# Reading a binder interface on RsmD

The surface this binder covers is an exposed strand, a neighboring arginine-rich helix and a second strand edge on the 16S rRNA (guanine(966)-N(2))-methyltransferase RsmD from a Latescibacteria bacterium.

Target: MGGEAKGRRIRVPGRKVRPTKGVVKKALFELLGEDIRGAKVLDLFAGAGGVGLEALSRGAGEVWFVDKDRRALRVIRENVTLLGMEGRAVVRGEDVLGFLREAARARFDVVFVDPPYGKDVLEDVLRALGEGGWVEEGGVVVSELPRKKQVPERIGPWKAVDGRAYGDTKLIFWRRDEDRTLSGDVRPHHLRPSRHSP

Starting 75-residue minibinder: QPEDEFWEEVDFYPPSPEHGGNFVSRARGVVIEYPPSSAFELLVDALPDASEDEIEALLAEMIAEGEAAAEAARQ

Predicted starting complex, target first:
Amino acid sequence: MGGEAKGRRIRVPGRKVRPTKGVVKKALFELLGEDIRGAKVLDLFAGAGGVGLEALSRGAGEVWFVDKDRRALRVIRENVTLLGMEGRAVVRGEDVLGFLREAARARFDVVFVDPPYGKDVLEDVLRALGEGGWVEEGGVVVSELPRKKQVPERIGPWKAVDGRAYGDTKLIFWRRDEDRTLSGDVRPHHLRPSRHSP
Amino acid sequence: QPEDEFWEEVDFYPPSPEHGGNFVSRARGVVIEYPPSSAFELLVDALPDASEDEIEALLAEMIAEGEAAAEAARQ
């Protein structure tokens, strides 16, 4: 009985969801480079999961997908199955800020944030990521925003350290502000090495 | 007819400690976890003929079933 009660067969209807316009760019993963291999990745507002699935296909150790839209979740399930990556995907069907208020059960090397158009939640998400301890030391947060959207250089514990524009969108890379350690060795890497190798 | 191509048939399970106290849908080897409020919204969509009171009763019944299964597993 493995502690699992009897399930119920249900049919979950989907609605058409516009695919995430996340710039799943060759350039994004070229910038992340080999650091994605073995990385623990969090894909917030995952949509169809394009960015998180690309990370899996490039060798990420584990990807967590968070989205509340049931059609997005179905597409994520389909694509995880097609890639044969069921053992490396964690899928959460819930609101992103609600998810981030939970006690962190994992820490992530890379976090993707692609909020829905028309919602200005980036600051709330960055603060929750910092306060909740969701990001490993040396980890990076990558946000996708409209090109013309202005954001502060610093949000909570995060500093914008790089950015790239693609048509009407842009990517901003965020790392923890290292003011306390400004004197001395600033690491040249964009990501920490994997820490989960035995 | 317009929505037939987007239906997904899943097995929907009560909360368990294995999944952090979340409800679970399972299909084709992939698990999706839902906290109770998200599970409610899922069932509103999946059971369009059920009232909200009926959905709450179903969720409460499932929670009780999960608790009983977890208790039995401890013996």

All structures and binding changes here are computed, not measured. Each variant is made from and compared with the template, the best design so far. Replacements are always in the binder.

## V to Q at position 10, L to Y at position 42

Problem: Do these replacements help or hurt predicted binding?

Solution: They help, and both enter the template. On the first strand, Q10 keeps its backbone hydrogen bond to target I10 but shifts its packing to V12. Helical Y42 keeps target R70 and leaves V12. Binder R28 also gains a salt bridge to target E78. Neither replacement can be credited alone.

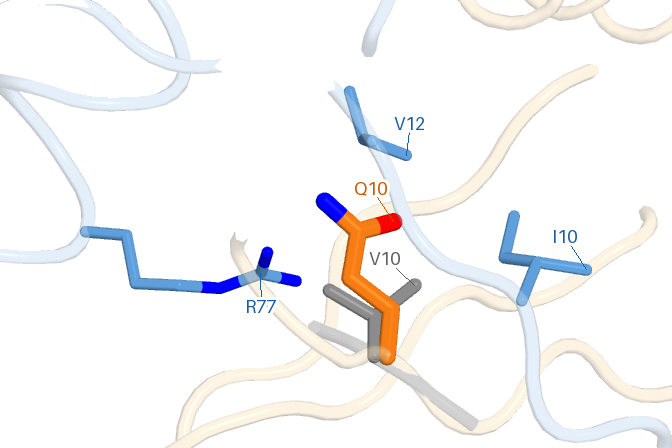
V to Q at position 10 near target I10, V12 and R77, with the old side chain gray, the new orange and target residues blue. These views use one predicted model apiece and draw its polar contacts as dashes; some don't hold up in repeat predictions, and the text doesn't count them.

## R to Y at position 28, E to Y at position 61

Problem: How is predicted binding affected?

Solution: Very negatively. In the template, loop residue R28 pairs with target E78, and helical E61 with target R8. The variant has no reliable placement, perhaps because neutral tyrosine can form neither salt bridge.

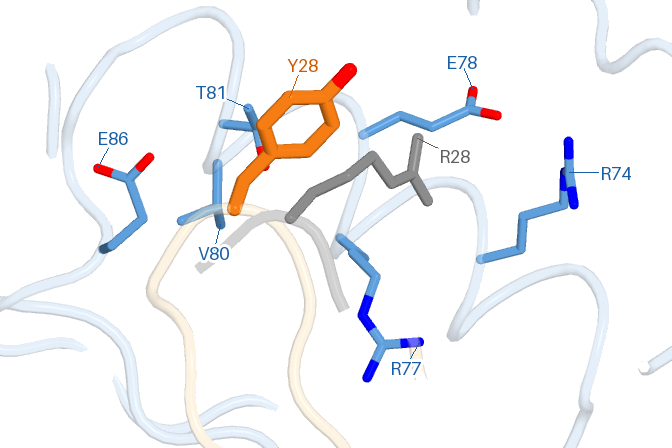
R to Y at position 28, overlaid on the template's pose, near target R77, E78 and T81.

## Q to V at position 10, E to Y at position 33

Problem: After these replacements, does predicted binding go down?

Solution: No, it goes up, and both are kept. The restored V10 holds its backbone bond but drops glutamine's contact with target V12. On the third strand, Y33 keeps backbone bonds to target V91 and G93 and still packs against R92, without the salt bridge. An aromatic ring may suit arginine's flat charged group, though the reversion could also contribute.

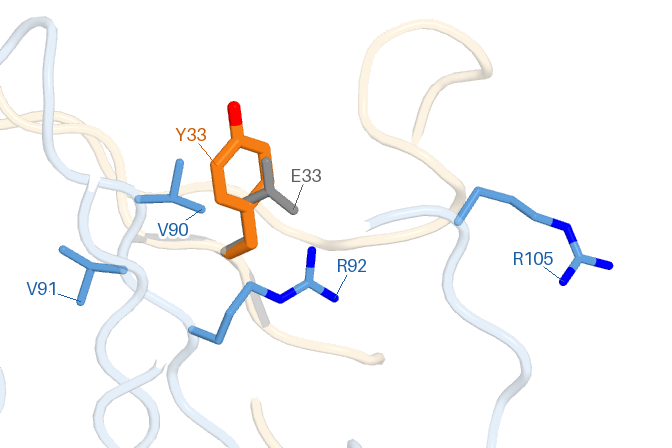
E to Y at position 33 beside target V90, V91, R92 and R105.

## V to I at position 10, D to F at position 45

Problem: In which direction does predicted binding move?

Solution: Sharply downward. The model cannot place this variant with confidence. Template V10 bonds to the backbone of target I10, and helical D45 pairs with target R70. Swapping that acid for a bulky ring is a plausible cause, but the larger isoleucine may share the blame.

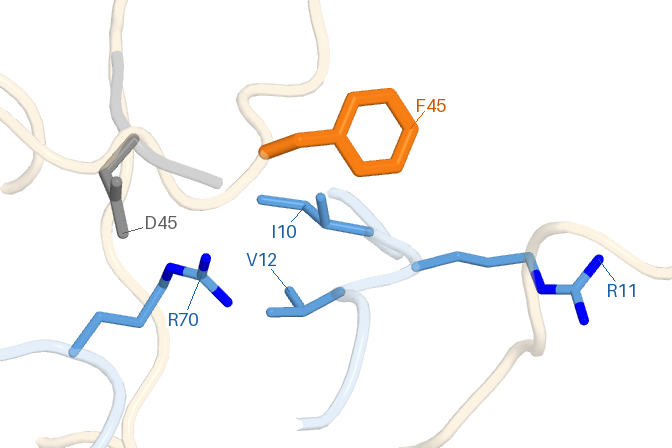
D to F at position 45, overlaid on the template's pose, with target I10, V12 and R70.

## V to E at position 30

Problem: Does glutamate help or hurt the modelled binding?

Solution: It hurts greatly, leaving no dependable pose. V30, on the third strand, rests against target R77 and V80. Despite the nearby arginine, this spot probably favors a compact nonpolar group over a charge that is costly to bury.

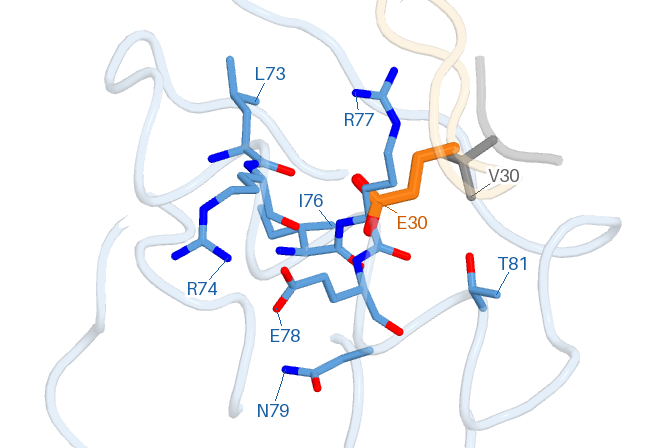
V to E at position 30, overlaid on the template's pose, near target L73, R77 and E78.

## F to W at position 6, L to R at position 47

Problem: What is the expected effect on binding?

Solution: Strongly negative, with no convincing placement. In the template, first-strand F6 lies against target G14 and R74, and loop residue L47 against target I10. Tryptophan may be too large, or arginine may suit its nonpolar neighbor poorly.

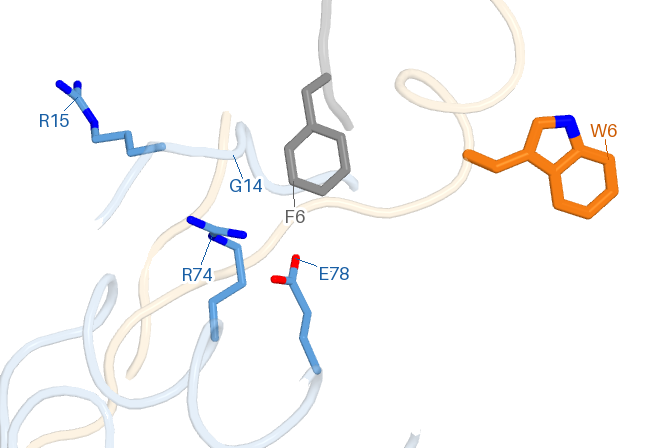
F to W at position 6, overlaid on the template's pose, near target G14, R15, R74 and E78.

## Y to L at position 34

Problem: Is binding predicted to fall with leucine?

Solution: No, it rises, and L34 joins the template. This third-strand residue keeps its contact with target G93 but loses L73. Meanwhile binder F6 gains target K16 and E78, and binder V10 regains packing on target I10. The smaller side chain may let the first strand settle better.

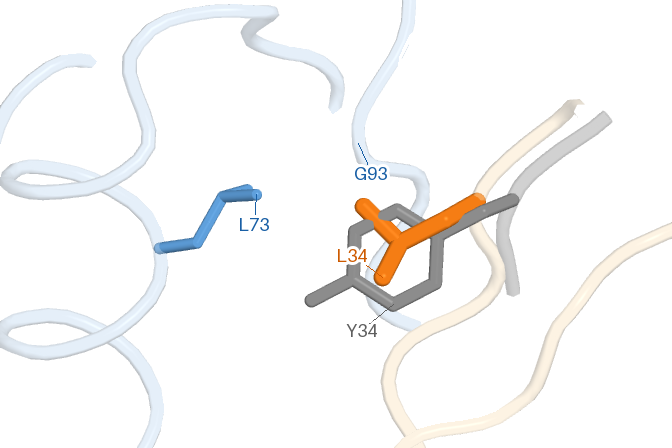
Y to L at position 34 beside target L73 and G93.

## V to S at position 31

Problem: Which way does computed binding shift?

Solution: Upward, so S31 is carried forward. Valine and serine both merely graze target V91 from the third strand, so local contacts do not explain the gain. Elsewhere, binder E5 picks up target R15 and binder Y42 regains target R70, suggesting an indirect effect.

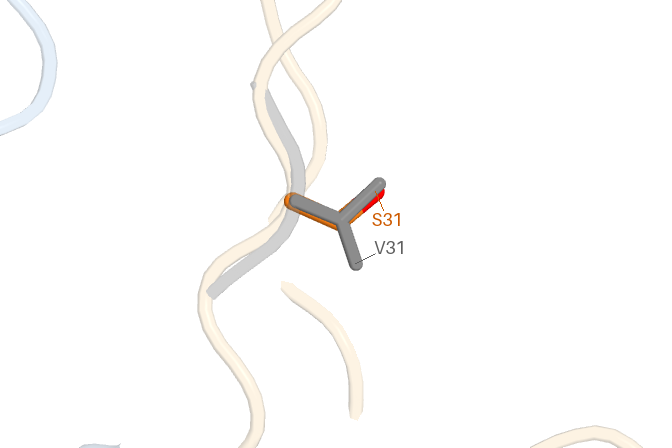
V to S at position 31, with no target residue close enough to draw.

## A to E at position 72

Problem: Is this replacement predicted to help or hurt binding?

Solution: Neither, and the template keeps alanine. Near the end of the second helix, A72 only brushes target G3, and E72 finds no lasting partner. The charge probably stays in solvent.

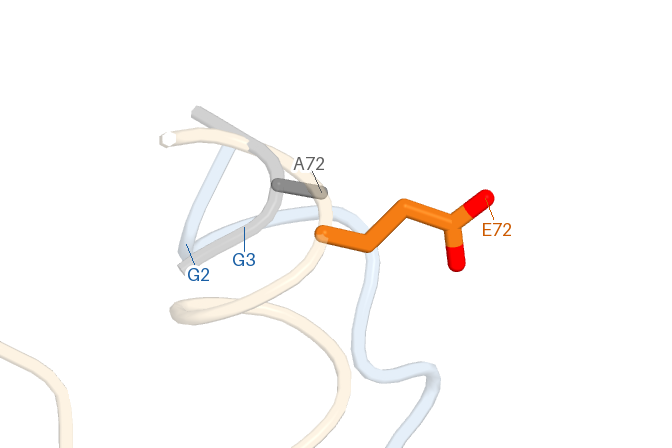
A to E at position 72 near target G2 and G3.

## G to K at position 29, G to V at position 66

Problem: How does modelled binding respond?

Solution: Very negatively. Both glycines scarcely reach the target, whereas loop residue K29 packs against target E86 and helical V66 against target A5. However, binder R28 loses its salt bridge to target E78, and binder P14 loses target A5. The added bulk may displace more useful contacts than it creates.

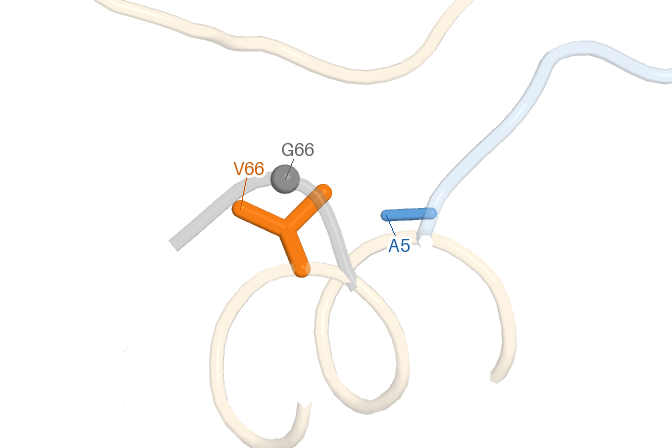
G to V at position 66 beside target A5.

## I to V at position 32

Problem: Does predicted binding drop with valine?

Solution: Yes, steeply. From the third strand, I32 touches target L73, R77 and V91, but V32 no longer reaches R77. Binder Y42 also loses its hold on target R74. Isoleucine's extra carbon seems to fill space that matters for seating the binder.

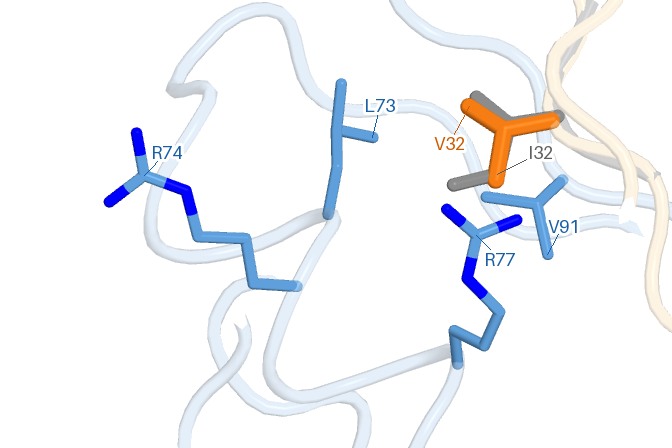
I to V at position 32 among target L73, R74, R77 and V91.

## R to E at position 28, E to A at position 61

Problem: In which direction is binding expected to change?

Solution: Far downward, with no trustworthy pose. Glutamate would relieve the repulsion between binder R28 and target R77, but would face target E78 with a like charge. A61 cannot pair with target R8. Both variants that remove these two salt bridges fare badly, though neither shows which matters more.

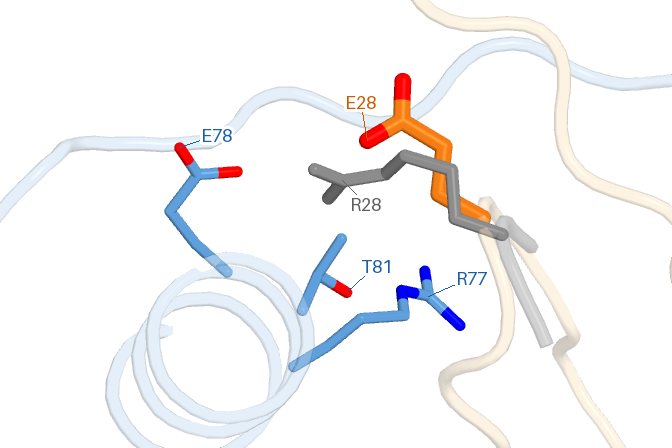
R to E at position 28, overlaid on the template's pose, near target R77, E78 and T81.

## F to L at position 6

Problem: Does leucine help or hurt computed binding?

Solution: It hurts badly. F6 packs against target G14, R15, K16 and E78, while L6 keeps only the K16 packing and the backbone bond to G14. Binder D4 also loses its backbone bond to target K16. A flat ring apparently anchors this strand end better.

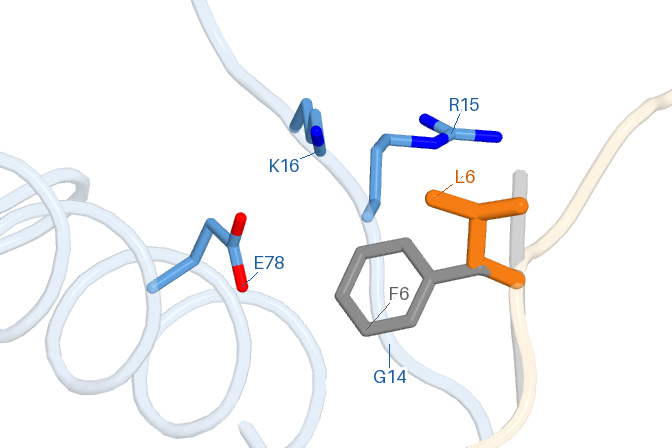
F to L at position 6 among target G14, R15, K16 and E78.

## D to N at position 45, A to L at position 73

Problem: How do these replacements affect predicted binding?

Solution: Very negatively, and the variant's placement is uncertain. D45 now pairs with both target R70 and R74, while A73, at the second helix's end, just skims target G2 and G3. Asparagine keeps roughly aspartate's shape without its charge, which points to lost salt bridges, but leucine's effect is not separated.

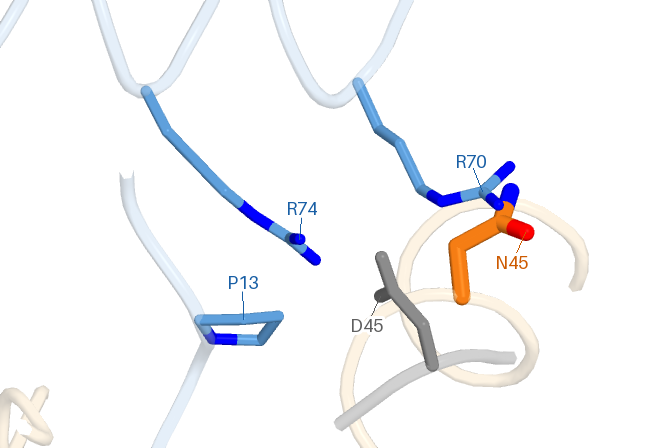
D to N at position 45, overlaid on the template's pose, near target P13, R70 and R74.

## Y to D at position 13

Problem: Does modelled binding decline with aspartate?

Solution: Yes, by a wide margin. Y13, on the first strand, lies against target G7, which D13 hardly reaches. Glycine leaves its backbone exposed, and a broad ring probably covers it better than a short acid.

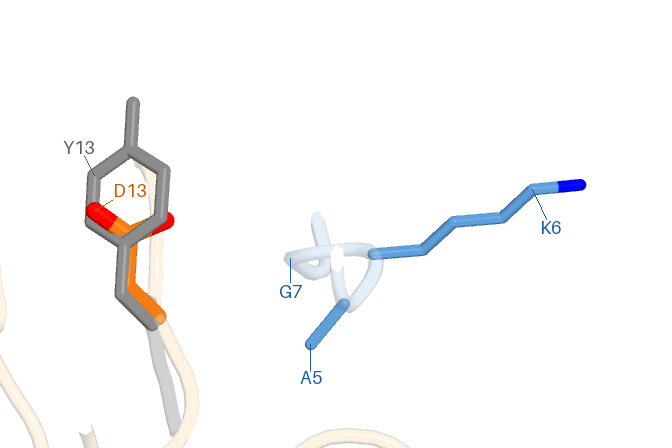
Y to D at position 13 near target A5, K6 and G7.

## R to Y at position 26

Problem: Which way does predicted binding go?

Solution: Steeply downward. Both side chains have only marginal contact with target R77 from the second strand, so the cause is not evident locally. Binder E41 loses its salt bridge to target R70 and binder Y42 loses target R74, hinting at a shifted first helix.

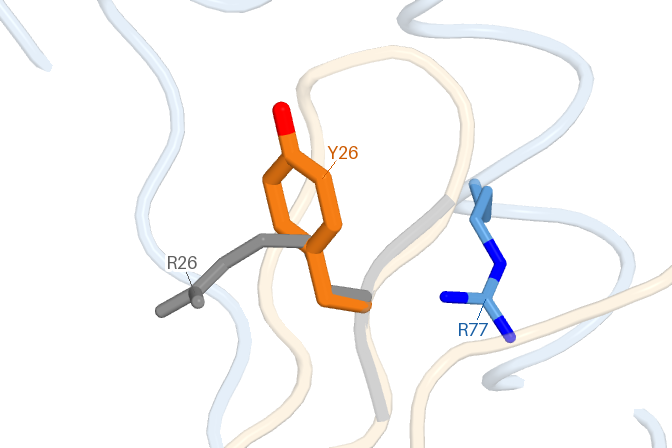
R to Y at position 26 near target R77.

## What this target asks of a binder

The best design carries S31, Y33, L34 and Y42, with V10 restored. It has a confidently modelled interface and is predicted to bind far better than the start.

Final sequence: QPEDEFWEEVDFYPPSPEHGGNFVSRARGVSIYLPPSSAFEYLVDALPDASEDEIEALLAEMIAEGEAAAEAARQ

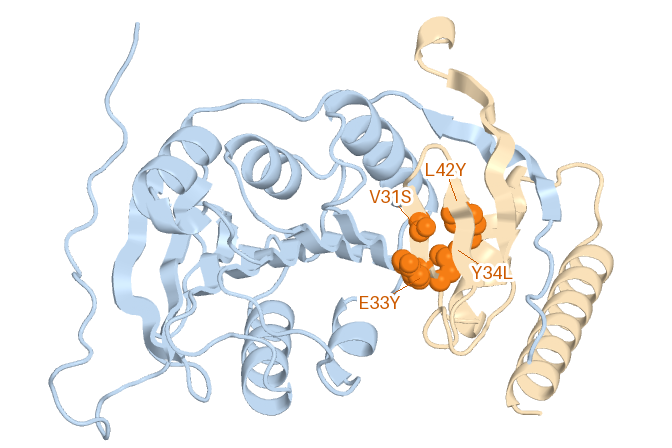
The final complex, with the target pale blue, the binder pale orange and side chains that differ from the start as orange spheres.

The predictions favor backbone pairing along two target edges: binder positions 4 to 12 against the stretch from R8 to K16, and position 33 against V91 and G93. They prefer aromatic F6 and Y13 on the first strand, and nonpolar V30 and I32 against the target helix. Leucine at 34 and serine at 31 each improve on larger residues. Y33 against target R92, and Y42 against R70, L73 and R74, are also favored, though each arrives with another replacement.

Paired replacements suggest keeping acids at 45 and 61, facing target R70, R74 and R8, and arginine at 28, facing target E78. The predictions argue against glutamate at 30, smaller side chains at 6, 13 or 32, tyrosine in place of R26, and enlarging G29 and G66 together.